# A nanobody on the helical face of a TetR family regulator

The surface this nanobody covers is made of helices and an adjoining loop, with charged side chains set among small and nonpolar ones. It belongs to a TetR family transcriptional regulator from Actinomycetes. All structures and binding effects described here come from computation, not from experiment.

Target sequence: MKAVTHPAPARTRDRLLDAAAGLITGEGWPAVTMGKLAAQVGVSRQTVYNELGSKAELAEALVLRETERFAERVGEVAAAHPGQPVDGVTAAFRQTLEAARVNPLLLIALGCPKGGQDDFLPLLTTRPEGVLERSVDTVATLFARCYPEAGLTLSEWTVAVEAIVRLLLSHLVQPSGSAAHAVGQMRWVIGRMLGA

Starting nanobody: DVQLVESGGGLVHPGGSLRLSCAASGRTSSILVMGWFRQAPGKDREFVAAIRWSGDSTYYADSVQGRFTISRDNDKNSVYLQMNSLKPEDTAVYYCAAFVLSRDGGRIDFDYYWGRGTQVTVSS

Backbone model:
């Protein structure tokens, strides 16, 4: 007889992943324990293990989710700038730069090799070089689909995107000015890459 | 696959208003962005407005900013374009579009799906 439910509640797995991401951002990976996740979400430890598996599996799930969210966000930006590849690629660069300054998981999704003394990176099965390659391939495919008028082959898009991602990582690790300054430099560079 | 059906086009005087609707069906859970493009006779298809499917972020072409409002209703799998202060320059066929992310064996891919279009004519 108890039939009435709320509108679609948030998935327990997603809430657990959100809690873990928040702990990583605020306190670092060592703060993430299955007990803390259970307490924060209001579920049993058994439920956490059933949803996430081991701590290593949790780390892999977090990076995979962040990679997917990154691809979605870049796709949204590019789709909003049809026929405007310089504007679209620059907007994607700006959004990613801003997000990566406050999201350490995004840095890992971009293949940043500097995990510091964080024990997170050794838990991943994919090395930083492979994560970078995957992210570059995804974004290059996206830009090739969104901007056929740019006249670049997929191989050329891959070269351009890798260069852009590496410059983005350089600005995040060793900034040389404001975010606005970095975006301005990259707009000029992107214009030359796509105009040649 | 995603199927898109537009409605709400028509003839209106300058300064008037119209509301376009687009209903999505099929594999709608893979939609990232929905929006509107338009094509006037002899011109290229141009972006009008878009909305993020899982949020409230909206995007507008400069030519329609402040006059058009895009919204969505996920329960009805629908997107709406409220067009106010219409000008003769807004005359075009308006196409609903969906930008879709898909995964196939771990590969991520992207595609656009398009509706058939609905005519909007702004004339004295």
């Amino acid at each position: 007889m108890k039939a009435v439910t709320h509108p679609a509640p948030a998935r327990t797995r997603d809430r657990l992943l959100d809690a873990a991401a928040g702990l990583i951002t605020g306190e670092g990976w060592p703060a993430v324990t299955m007990g803390k996740l259970a307490a924060q979400v209001g579920v049993s430890r058994q439920t956490v293990y059933n949803e996430l598996g081991s701590k290593a599996e949790l780390a892999e799930a977090l990076v995979l989710r962040e990679t997917e969210r990154f691809a979605e966000r870049v796709g949204e930006v590019a789709a909003a700038h049809p026929g405007q590849p310089v504007d679209g690629v620059t907007a994607a660069f700006r959004q990613t730069l801003e997000a990566a300054r406050v999201n350490p998981l995004l840095l890992i999704a971009l293949g940043c090799p500097k995990g510091g003394q964080d024990d997170f990176l050794p838990l991943l099965t994919t090395r930083p070089e492979g994560v970078l390659e995957r992210s570059v391939d995804t974004v290059a495919t996206l830009f090739a689909r969104c901007y056929p008028e740019a006249g670049l082959t997929l191989s050329e898009w891959t070269v351009a995107v890798e260069a852009i991602v590496r410059l983005l990582l350089s600005h995040l690790v060793q900034p040389s000015g404001s975010a606005a300054h970095a975006v301005g430099q990259m707009r000029w560079v992107i214009g030359r890459m796509l105009g040649a | 696959d995603v199927q898109l059906v537009e409605s709400g086009g028509g003839l209106v005087h300058p300064g008037g208003s119209l509301r376009l609707s687009c209903a999505a069906s099929g594999r709608t859970s893979s939609i990232l962005v929905m929006g509107w493009f338009r094509q006037a006779p002899g011109k290229d298809r141009e972006f009008v407005a878009a909305i993020r499917w899982s949020g409230d972020s909206t995007y507008y072409a400069d030519s329609v900013q402040g006059r058009f409002t895009i919204s969505r209703d996920n329960d009805k799998n629908s997107v709406y374009l409220q067009m106010n202060s219409l000008k003769p320059e807004d005359t075009a066929v308006y196409y609903c579009a969906a930008f879709v992310l898909s995964r196939d064996g771990g590969r991520i891919d992207f595609d656009y799906y398009w509706g058939r279009g609905t005519q909007v004519t702004v004339s004295s």

Numbering runs sequentially along each chain and follows no antibody scheme. Edits are always to the binder, and each candidate is built on the running best and compared with it.

## The acidic helix and its adjoining loop

Computed for L32I/R52K: weaker binding to the target. In the starting binder, L32 in CDR1 rests against target E72, while R52 in CDR2 lies along target E76 and forms a salt bridge with it. Isoleucine branches closer to the backbone, and lysine keeps the charge with less reach. The variant has no reliable placement, and either edit could be responsible.

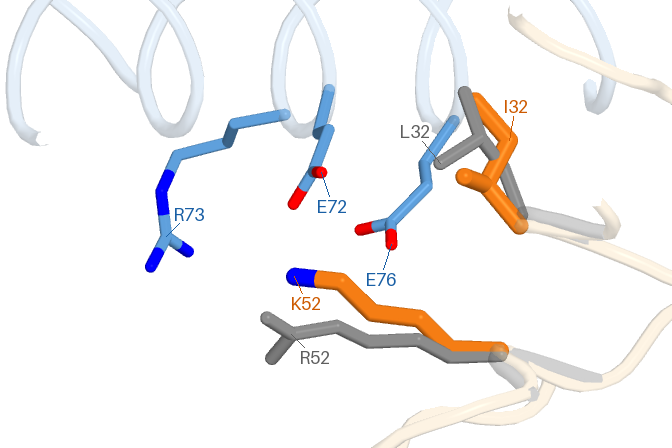
L32I/R52K laid onto the earlier pose near target E72, R73 and E76, with old side chains gray, new ones orange and target residues blue. Here and below, any dashes link polar atoms that lie close in one sampled model; only those that persist from model to model count as bonds in the text.

The predicted affinity of the L101S/I108L variant comes out far ahead of the running best. In CDR3, L101 only grazes target E72, whereas serine donates a hydrogen bond to it. L108 keeps isoleucine's contact with target T138 and also reaches E68. The pose shifts, bringing binder R107 into a salt bridge with target D137 and near the like-charged R134. A hydroxyl plausibly suits the acidic helix, though the edits' contributions cannot be separated. Both are carried forward.

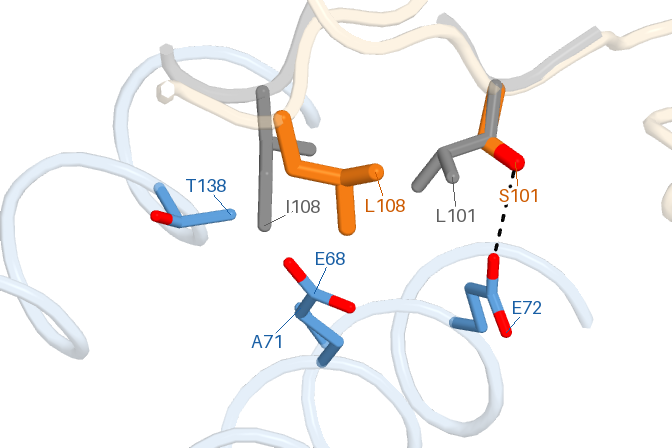
L101S/I108L with target E68, A71, E72 and T138.

Here Y59R/D104R is examined. Predicted binding is enhanced by it. In CDR2, Y59 simply lies against target A80. Arginine, long and rich in hydrogen-bond donors, keeps that contact, touches H81, and bonds to the A80 backbone and to Q84. CDR3 position 104 has no lasting target contact before or after. Elsewhere, the backbone of binder W53 bonds to target E76 and binder D111 pairs with target R145, while the bridge to D137 is lost. The contacts point toward R59 without isolating it, and both edits are kept.

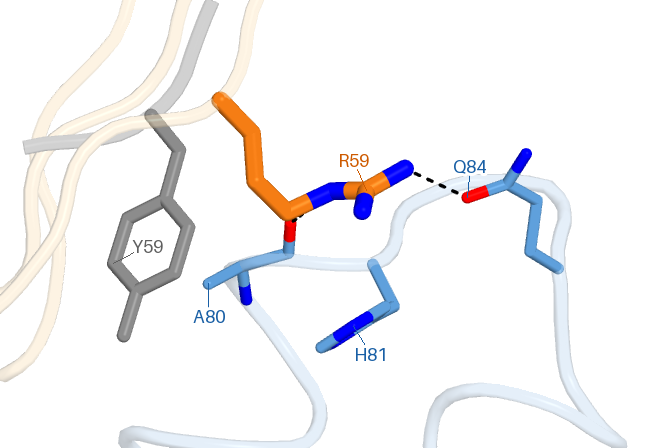
Y59R with target A80, H81 and Q84.

## The surface between the helices and its rim

Computed for D109G/F110V: much weaker binding, with no dependable pose. In CDR3, D109 forms a salt bridge with target R145. F110 nestles against target A71, T138 and L142 and hydrogen-bonds to R145 through its backbone. Glycine removes the charge and valine shrinks the nonpolar surface, so either loss could matter.

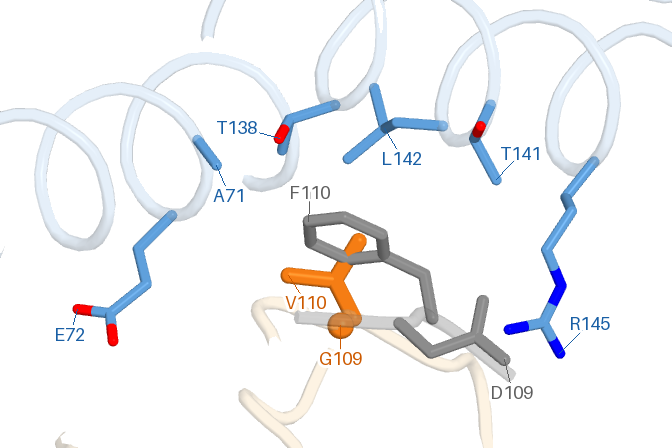
D109G/F110V with target A71, E72, T138, T141, L142 and R145.

The modelled affinity of the L32W variant falls far behind. In the running best, L32 fits against target E72, G75 and E76, where the glycine lets a side chain approach the helix closely. With tryptophan, no trustworthy complex emerges. The indole is probably too bulky for this close fit.

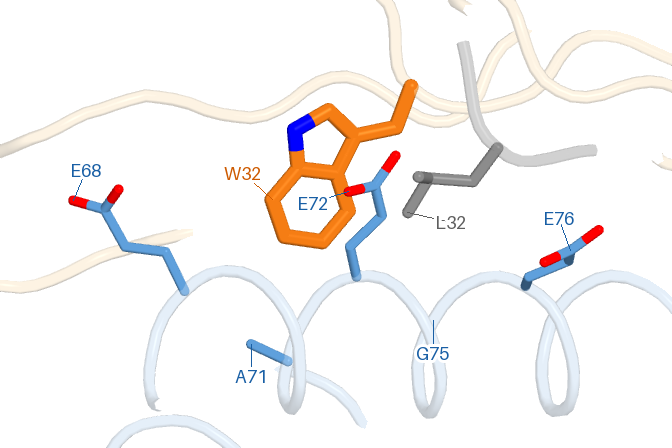
L32W with target E68, A71, E72, G75 and E76.

With F99L/R103I, expected binding is greatly diminished. Both positions are in CDR3: F99 covers target G75, A79 and C146, and R103 forms a salt bridge with target E68. The edits remove an aromatic ring and a complementary charge together. The variant's placement is uncertain, and this candidate cannot divide the cost between them.

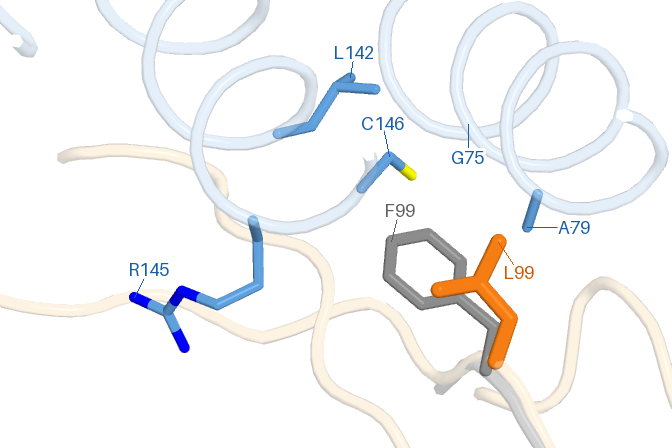
F99L laid onto the earlier pose near target G75, A79, L142, R145 and C146.

Computed for F110E: far weaker binding, and no convincing pose. Glutamate might seem a partner for target R145, but F110 bonds to that residue through its backbone, while its ring lies on target A71, T138 and L142. This largely nonpolar site appears to need a large hydrophobic side chain, which neither glutamate nor the earlier valine supplies.

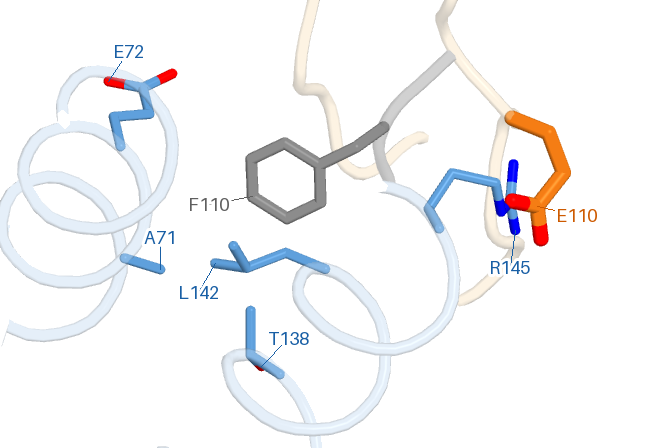
F110E laid onto the earlier pose near target A71, E72, T138, L142 and R145.

The R52W variant comes out behind in predicted affinity. R52 lies against target E76 and A80, with a salt bridge to E76 and a hydrogen bond to Q95. Tryptophan touches E76, V77 and A80 but makes neither polar link, and the backbones of binder W53 and S54 lose their bonds to E76. Nonpolar contact seems a poor substitute for the network around this glutamate.

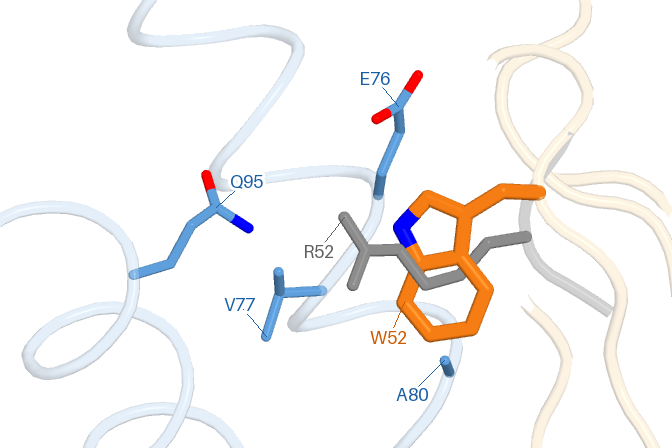
R52W with target E76, V77, A80 and Q95.

Next comes L32H/R107Y, which sharply diminishes computed binding. Histidine puts a polar ring where L32 meets target E72, G75 and E76. Tyrosine replaces a CDR3 arginine that only brushes target D137, T138 and T141. The new contacts cannot be read with confidence, and neither edit can be singled out.

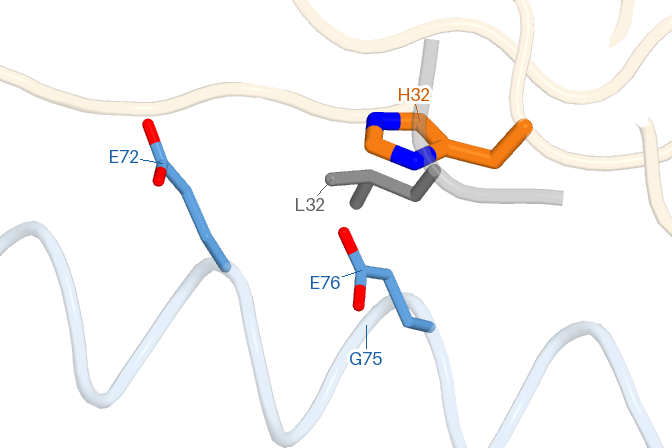
L32H with target E72, G75 and E76.

Computed for Y112W: tighter binding to the target. At the end of CDR3, Y112 makes only glancing contact with target A79, R145 and C146. Tryptophan settles against A79, P82 and C146 and hydrogen-bonds to the C146 backbone. Nearby, binder F99 trades target G75 for L142, and binder F110 adds contact with target R145. The larger ring seems to fill space that tyrosine leaves open, while its NH offers a donor. W112 joins the running best.

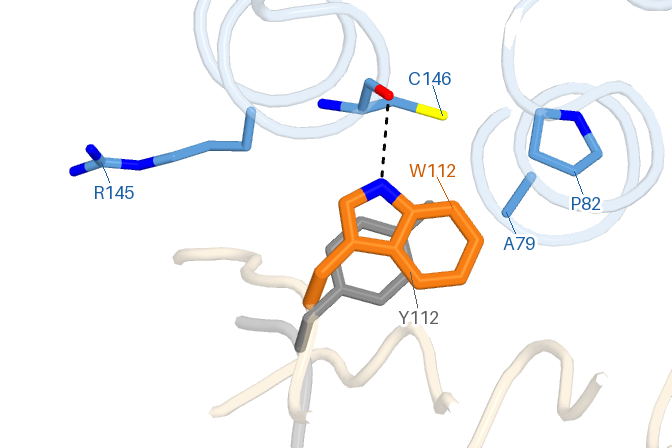
Y112W with target A79, P82, R145 and C146.

The expected affinity of R103H/F110V comes out far behind, and its binding geometry is unresolved. Histidine, shorter and mostly neutral, is ill suited to replace the salt bridge from R103 to target E68. Valine can hardly span target A71, T138, L142 and R145 as F110 does. Every replacement at 110 so far accompanies a large predicted loss, so this result says little about R103 alone.

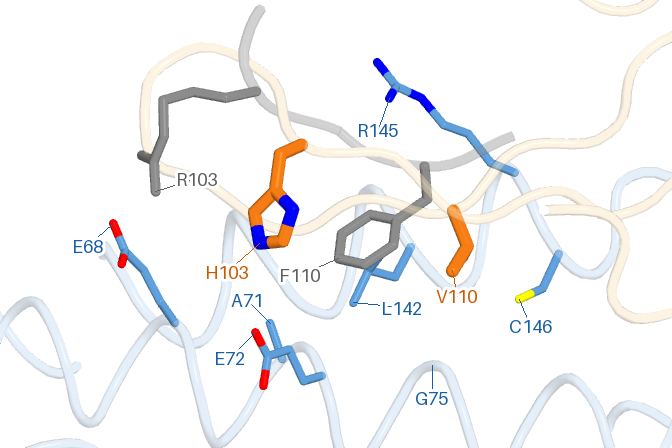
R103H/F110V with target E68, A71, E72, G75, L142, R145 and C146.

Here R107Y is examined alone. Modelled binding is greatly diminished by it. R107 sits near target R134, so removing its charge might be expected to relieve repulsion. Instead, tyrosine lies against target E68 and the binder shifts. Its L32 leaves target G75 and E76, and its V33 moves from E76 to P82, while framework F37 and F47 reach target E149 and G83. The arginine's own contacts do not explain why it is favored.

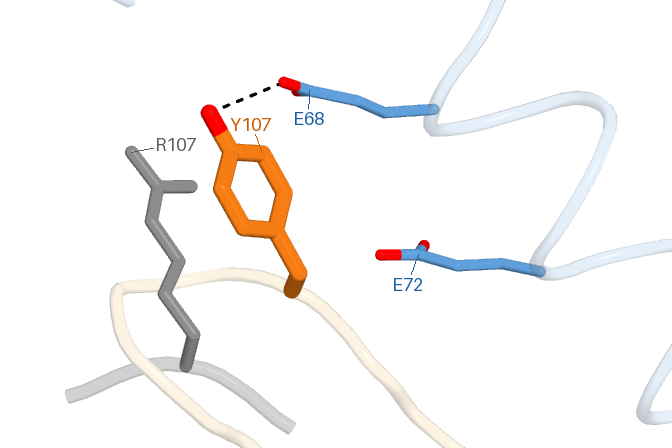
R107Y with target E68 and E72, the old binder laid onto the new pose.

Computed for F99L alone: much weaker binding. F99 now lies among target A79, L142, R145 and C146. Leucine holds no steady contact with the target, and the nanobody adopts a different pose. Hydrophobicity alone is evidently insufficient, and the broad, flat ring may be needed to span the helices. This could also account for the F99L/R103I result.

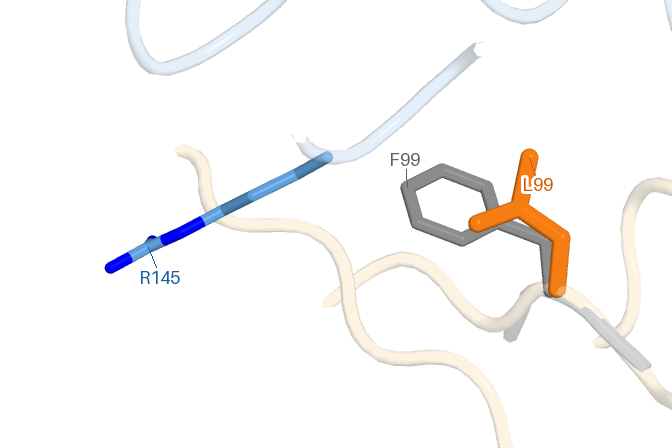
F99L with target R145, the old binder laid onto the new pose.

The V33M/F110E variant trails far behind in predicted affinity and finds no credible pose. In CDR1, the compact V33 sits against target E76, A79 and A80, where methionine would need more room. Glutamate again removes the F110 ring from its site by target L142. Since F110E alone gives a large predicted loss, the effect of methionine remains unknown.

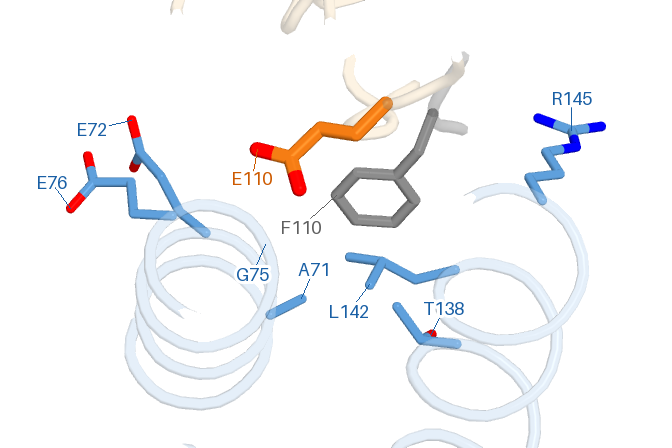
F110E with target A71, E72, G75, E76, T138, L142 and R145.

## The turn from helix to loop

With V33T/R52N, computed binding is diminished. Both new side chains hydrogen-bond to the backbone of target A79, with T33 touching P82 and N52 touching A80. However, the valine's contact with target E76 and the arginine's salt bridge to it are gone. The binder shifts, its L32 moving from target G75 and E76 to A79. The new bonds apparently do not repay the lost hold on E76, though neither edit is isolated.

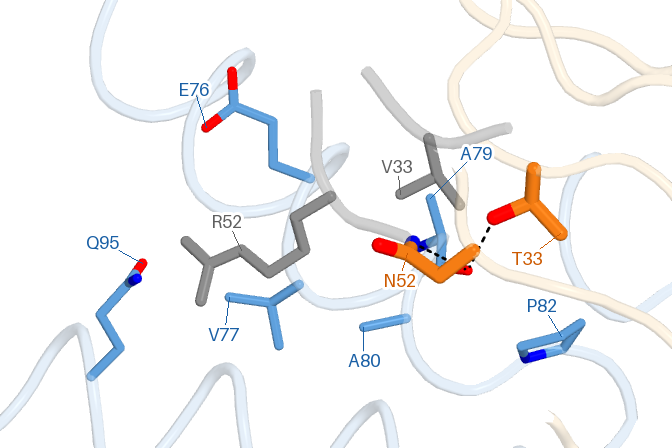
V33T/R52N with target E76, V77, A79, A80, P82 and Q95.

Computed for R59S/S101N: weaker binding. R59 bonds to the backbone of target A80 and rests on H81, whereas the short serine bonds to the P82 backbone and touches Q84. Asparagine keeps none of the steady contact that S101 has with target E72. The pose moves, drawing binder L32 and V33 off target E76. Polarity alone may not suffice without the matching length, but the two edits' effects cannot be told apart.

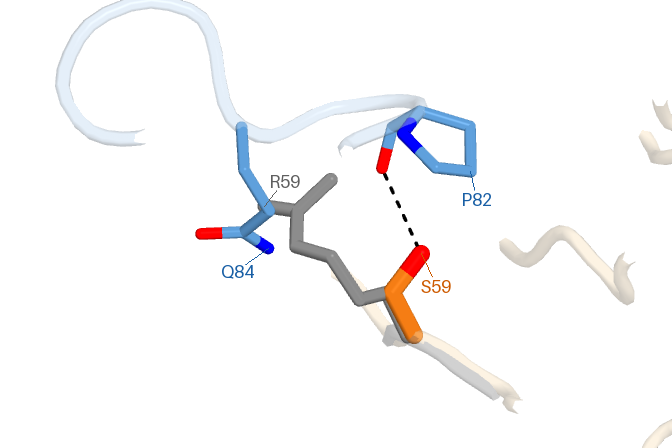
R59S with target P82 and Q84, the old binder laid onto the new pose.

## The whole interface

The best design overall carries Y59R/L101S/D104R/I108L/Y112W. It is predicted to bind far better than the start, and its interface is modelled with confidence.

Final nanobody: DVQLVESGGGLVHPGGSLRLSCAASGRTSSILVMGWFRQAPGKDREFVAAIRWSGDSTRYADSVQGRFTISRDNDKNSVYLQMNSLKPEDTAVYYCAAFVSSRRGGRLDFDWYWGRGTQVTVSS

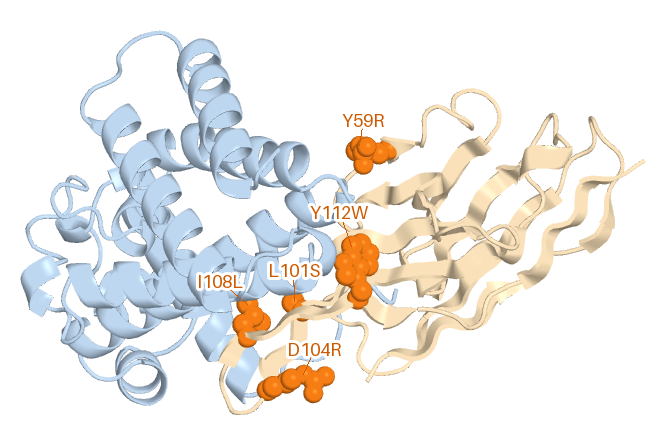
The final complex, with the target pale blue, the binder pale orange and side chains that differ from the start as orange spheres.

The predictions favor aromatic side chains in CDR3: phenylalanine at 99 and 110 against the surface around target L142, and tryptophan at 112 against target A79, P82 and C146. They also favor arginine at 52, paired with target E76, leucine at 32 over target G75, and arginine at 107, for reasons the contacts leave unclear.

Other preferences rest on paired edits and are less certain. These are serine at 101 for target E72, arginine at 59 for the target A80 backbone, leucine at 108, valine at 33, and the salt bridges from binder R103 and D109 to target E68 and R145.

The predictions argue against shrinking the ring at 99, placing charge at 110, crowding position 32, or putting tyrosine at 107. They also disfavor trading the hold on target E76 for new contacts farther along the helix and loop.